Client: What chemical problem does this site on the NlpC/P60 domain-containing protein pose for a nanobody?

The target sequence is: MKTKKIIASMLFIGFCLVSHAQTTNKSKTGDQDNLTKEYFSQIMGVAINTTTSTKLYQFVYDWLGTPYRLGGDSKKGIDCSKFSLAVYENVFNTTIGYNSRNQYDNVTPIRKSDLQAGDLVFFKIRSKSITHVGVYLGDDKFAHASSSKGVMVSSLNEAYWQRYYYNGGRPKKDEDRIMTADASNYKEDNK

The starting nanobody is: EVQLLESGGGEVQPGGSLRLSCAASGFTLSDYHMSWYRQAPGKQREWVSVIMRNGNTKYAESVKGRFTISRDNAKNTLYLQMSSLRAEDTAVYYCVRVLGSIFTTRGDDGFYWGQGTLVTVKP

Consultant: The site mixes aromatic and aliphatic side chains, mostly on helices, with charged residues and exposed backbone. A binder has to cover the greasy parts while leaving polar groups a partner or access to water. All structures and outcomes here come from computation, not experiment. Numbering runs sequentially along each chain, with no antibody scheme, and each mutant is compared with the template, the best design so far.

Client: Where does mutating binder lysine 58 to arginine leave us relative to the template?

Consultant: Behind it in predicted binding. Lys58, in CDR2, rests against target Ile43. The broad guanidinium group may suit that hydrophobic neighbour less well, but the mutant has no reliable modelled placement to confirm this.

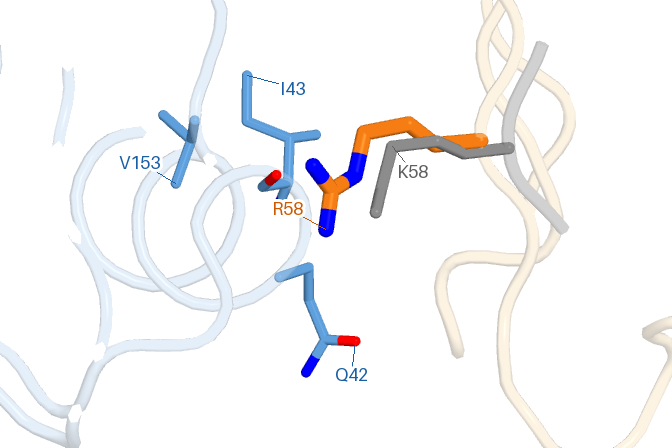
Lysine 58 to arginine, with the old side chain gray, the new one orange, and target Gln42, Ile43 and Val153 blue. Here and below, any dashes link polar atoms that lie close in one sampled model; the text follows the consensus of the predictions, so the two can differ.

Client: Histidine 33 to tyrosine: keep or toss?

Consultant: Toss; predicted binding is far worse. His33, in CDR1, hydrogen-bonds to the backbone of target Tyr61 and lies against Tyr61 and Leu64. The mutant's contacts are uncertain, but the longer tyrosine probably cannot make that bond in the same space.

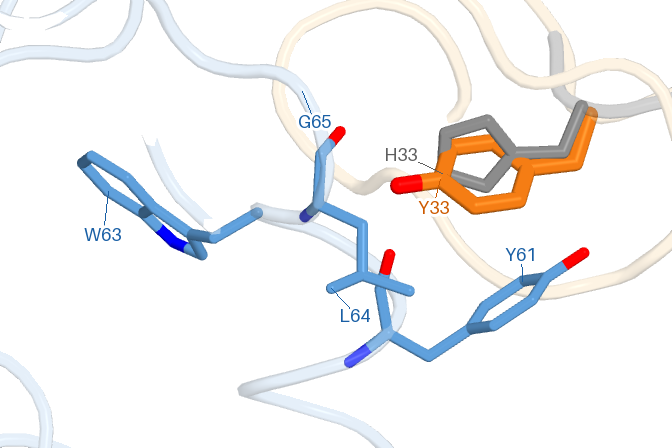
Histidine 33 to tyrosine, laid onto the template's pose beside target Tyr61, Trp63, Leu64 and Gly65.

Client: Up, down or flat after valine 98 to serine?

Consultant: Binding is predicted to go down. Val98, in CDR3, touches target Tyr39 and makes a backbone hydrogen bond to Tyr61. No dependable complex emerges with serine, which presumably offers the Tyr39 ring too little hydrophobic surface.

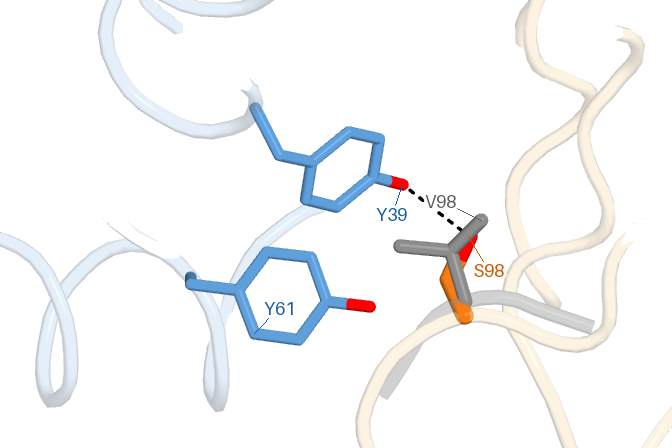
Valine 98 to serine, with target Tyr39 and Tyr61.

Client: How would you describe the impact of glycine 100 to asparagine?

Consultant: Negligible, by the prediction, so the template stays. Either residue at this CDR3 position only grazes target Asp62. The binder shifts and its Asp109 loses a backbone hydrogen bond to target Gln32, at no apparent net cost.

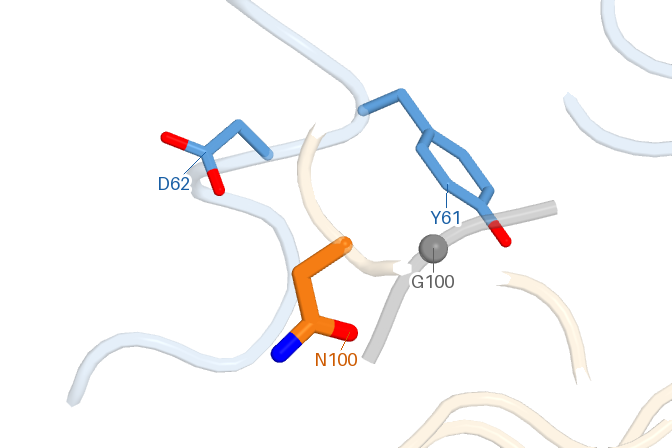
Glycine 100 to asparagine, near target Tyr61 and Asp62.

Client: Where does the glycine 100 to lysine mutant stand?

Consultant: Behind the template, as modelled. One might expect lysine to pair with target Asp62, which glycine merely brushes, but no trustworthy structure supports that. Since asparagine is tolerated, lysine's length or charge is a likelier problem than the loss of glycine.

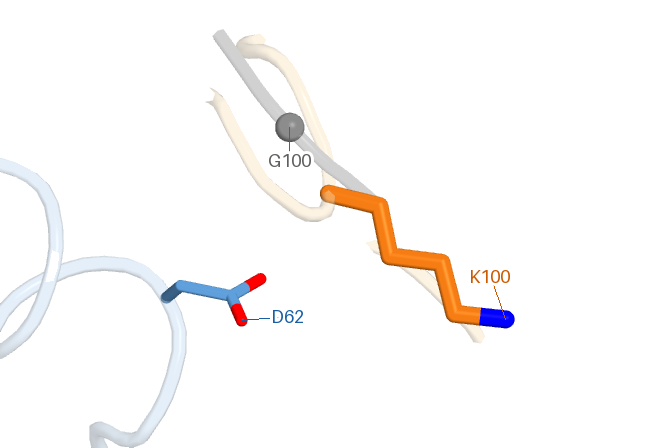
Glycine 100 to lysine, near target Asp62.

Client: Is glycine 107 to serine one to keep or toss?

Consultant: Either; predicted binding is about the same, and the template keeps glycine. Neither residue at this CDR3 position touches the target consistently. The backbone bond from binder Asp109 to target Gln32 disappears again, suggesting that it contributes little.

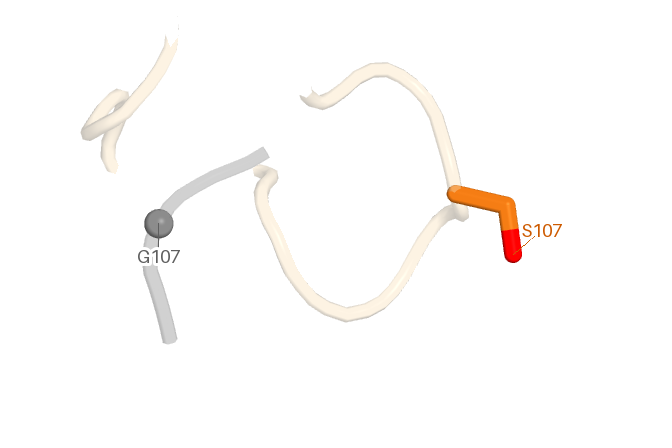
Glycine 107 to serine, with the old binder laid onto the new pose and no target residue close enough to draw.

Client: Does glycine 110 to aspartate move binding up, down or neither?

Consultant: The prediction is flat, so glycine stays. Gly110, in CDR3, skims target Lys26 and Gln32. Aspartate settles against Gln32 as the binder shifts, but forms no salt bridge with Lys26. The added contact may only repay the cost of taking a charge partly out of water.

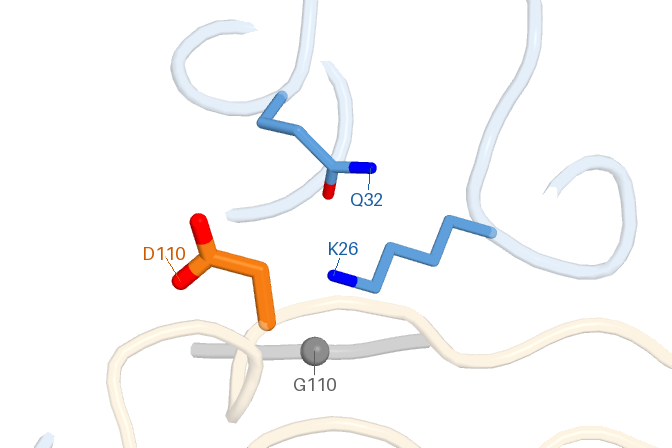
Glycine 110 to aspartate, with target Lys26 and Gln32.

Client: What is the impact of phenylalanine 111 to glutamine?

Consultant: Negative, according to the prediction. This CDR3 ring covers target Leu35, Thr36 and Tyr39 along one helix. The mutant cannot be placed reliably, but a flexible polar amide is probably a poor cover for that largely hydrophobic patch.

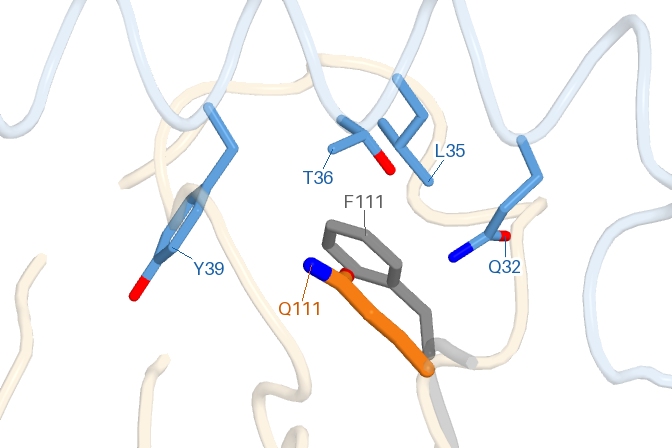
Phenylalanine 111 to glutamine, laid onto the template's pose by target Gln32, Leu35, Thr36 and Tyr39.

Client: How does methionine 52 to leucine compare with the template?

Consultant: It is ahead in predicted binding and becomes the new template. Both side chains at this CDR2 position meet target Leu64, but the binder repositions. Its Ser35 now presses on target Tyr39 and its Val98 on Tyr61, while its Leu99 loses packing against target Phe40 and Tyr61. Leucine, branched and less flexible than methionine, may seat this part of the interface better.

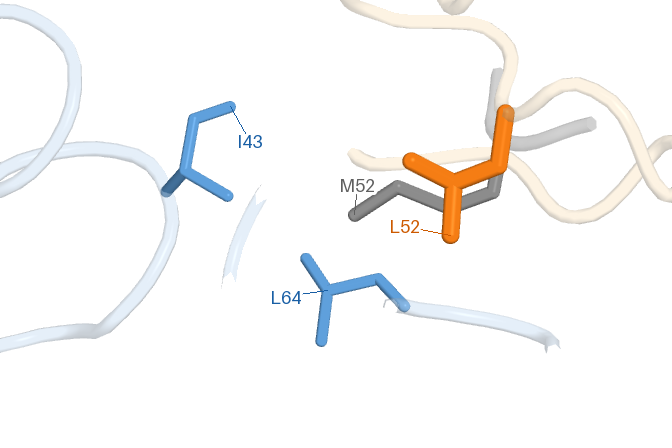
Methionine 52 to leucine, with target Ile43 and Leu64.

Client: With Leu52 in place, keep or toss valine 98 to leucine?

Consultant: Toss; computed binding falls sharply. Valine now sits against both target Tyr39 and Tyr61, retaining its backbone bond to the latter. Leucine reaches farther and may crowd the rings, though its actual arrangement is unresolved.

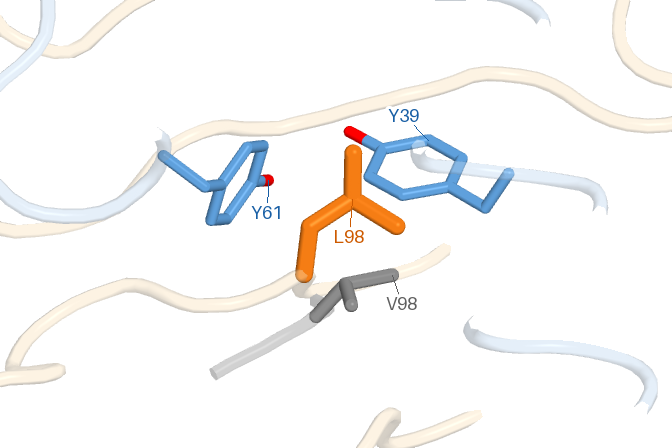
Valine 98 to leucine, laid onto the template's pose with target Tyr39 and Tyr61.

Client: Up, down or flat for histidine 33 to tyrosine on this template?

Consultant: Far down, in the prediction. His33 still bonds to the backbone of target Tyr61 and contacts Tyr61 and Leu64. The mutant again lacks a credible bound structure, so Leu52 apparently does nothing to accommodate the larger ring.

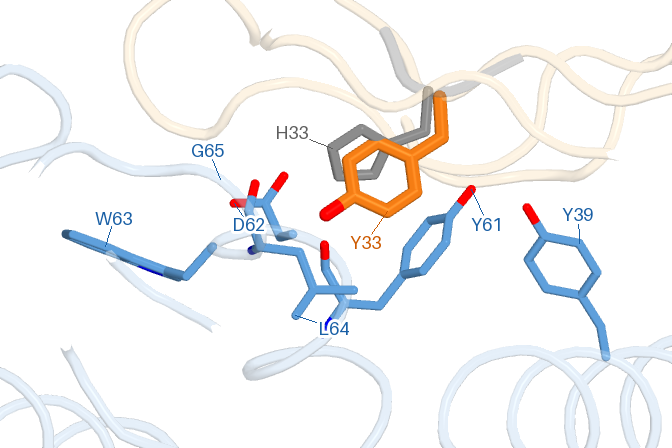
Histidine 33 to tyrosine, laid onto the template's pose among target residues including Tyr39, Tyr61 and Leu64.

Client: How would you describe the effect of phenylalanine 111 to leucine?

Consultant: Strongly negative, as computed. Phenylalanine spans target Leu35, Thr36 and Tyr39, whereas leucine's contacts cannot be assigned. With glutamine also behind, the inference is that this patch needs a broad aromatic face and hydrophobicity alone is insufficient.

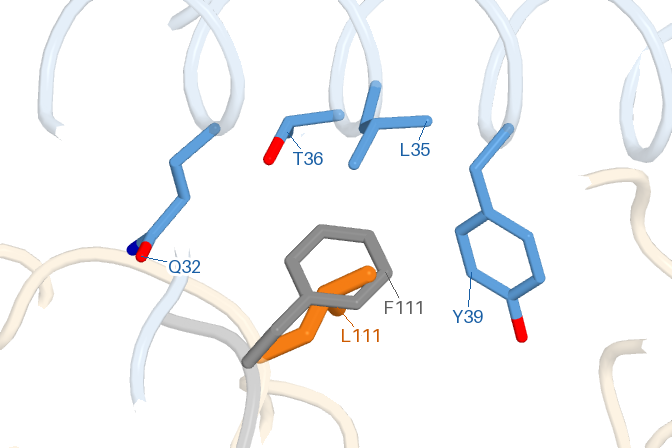
Phenylalanine 111 to leucine, with target Gln32, Leu35, Thr36 and Tyr39.

Client: Where does valine 98 to aspartate stand?

Consultant: Far behind the template in expected binding. It would put a carboxylate where valine nestles against target Tyr39 and Tyr61. The mutant's placement is unclear, but burying an unpaired charge there is probably costly.

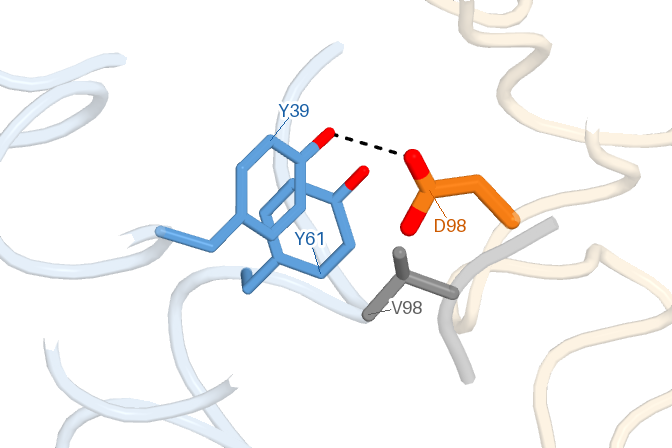
Valine 98 to aspartate, beside target Tyr39 and Tyr61.

Client: Leucine 99 to glycine: keep or toss?

Consultant: Keep; predicted binding improves, making this the template. Leu99, in CDR3, has only a glancing contact with target Tyr61, and glycine just brushes Gln58, Tyr61 and Asp62. The gains come elsewhere as the binder shifts: its Ser101 and Thr104 form backbone hydrogen bonds to target Lys75, and its Gly107 forms one to Asp62. Trading an underused side chain for glycine's backbone freedom plausibly lets the loop reach those partners.

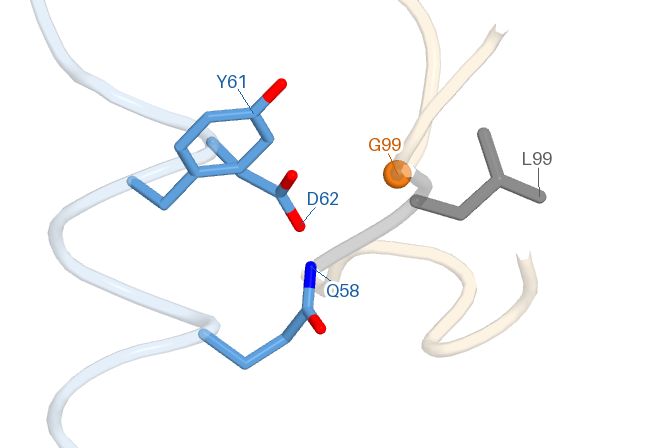
Leucine 99 to glycine, near target Gln58, Tyr61 and Asp62.

Client: Up, down or flat after lysine 58 to isoleucine?

Consultant: Up, as modelled, so Ile58 joins Leu52 and Gly99 in the template. Lysine leans on target Ile43, yet isoleucine hardly reaches it, so local contact does not explain the gain. The binder shifts, bringing its Arg53 against target Lys75, its Arg106 against Asn90 and its Phe111 against Gln32. The benefit may come from that resettling.

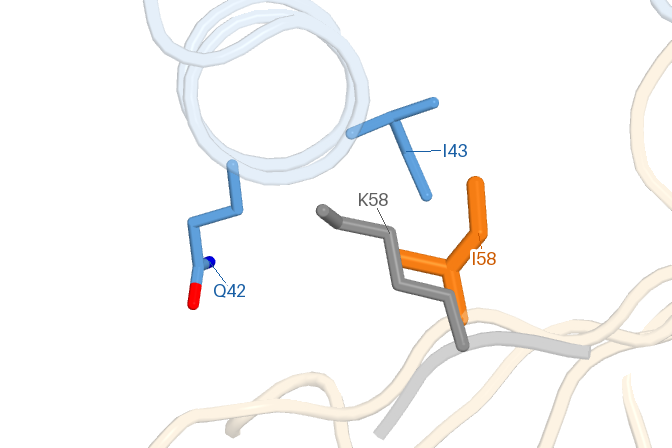
Lysine 58 to isoleucine, with target Gln42 and Ile43.

Client: What impact does valine 98 to isoleucine have?

Consultant: A large negative one is predicted. Isoleucine keeps valine's contacts with target Tyr39 and Tyr61, including the backbone bond. However, the binder moves, and its Ser35, Arg53 and Arg106 lose their packing against target Tyr39, Lys75 and Asn90, respectively. One extra carbon in a tight spot seems enough to disturb distant contacts.

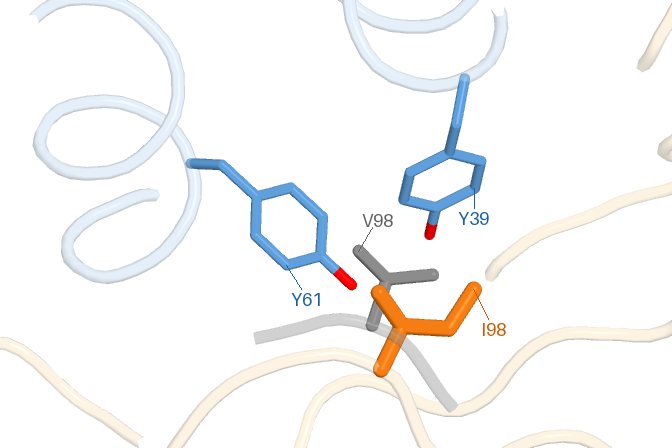
Valine 98 to isoleucine, with target Tyr39 and Tyr61.

Client: Where does histidine 33 to tyrosine stand against the current template?

Consultant: Far behind in predicted binding. Histidine touches target Tyr61 and bonds to its backbone, while tyrosine yields no convincing complex. The same result on different templates points to a local misfit.

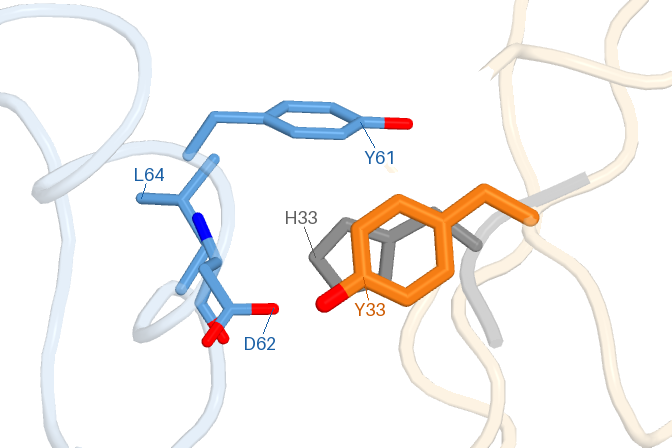
Histidine 33 to tyrosine, near target Tyr61, Asp62 and Leu64.

Client: Which design is best overall?

Consultant: The one combining methionine 52 to leucine, leucine 99 to glycine and lysine 58 to isoleucine. Its predicted binding is far better than the starting nanobody's, and its interface is modelled with confidence.

Its sequence is: EVQLLESGGGEVQPGGSLRLSCAASGFTLSDYHMSWYRQAPGKQREWVSVILRNGNTIYAESVKGRFTISRDNAKNTLYLQMSSLRAEDTAVYYCVRVGGSIFTTRGDDGFYWGQGTLVTVKP

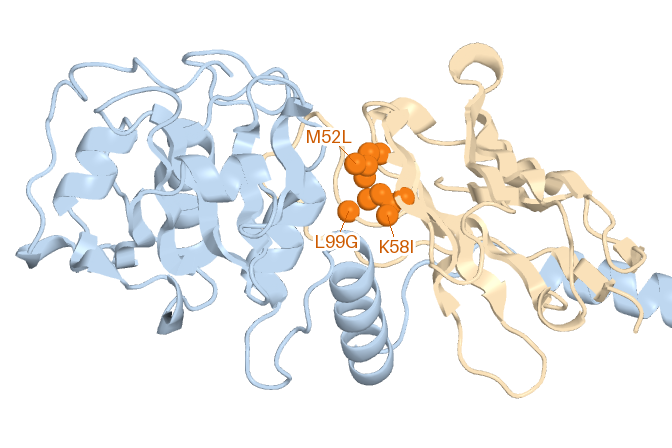
The whole final complex, with the target pale blue, the binder pale orange and side chains that differ from the start as orange spheres.

Client: So what does this target want from a binder?

Consultant: The predictions favor a closely fitted core: histidine at binder position 33 to bond with the backbone of target Tyr61, a compact hydrophobic valine at 98 against Tyr39 and Tyr61, and an aromatic ring at 111 over Leu35, Thr36 and Tyr39. The binder's framework residues Tyr37, Trp47 and Trp113 also cover the helical surface, though no mutant tests them.

Around that core, they favor leucine at 52 against target Leu64, uncharged isoleucine over lysine or arginine at 58, and glycine at 99, which appears to let CDR3 make backbone hydrogen bonds with target Asp62 and Lys75. Binder positions 100, 107 and 110 tolerate asparagine, serine and aspartate, respectively, without gain. The predictions argue against tyrosine at 33, lysine at 100, glutamine or leucine at 111, and anything larger or more polar than valine at 98.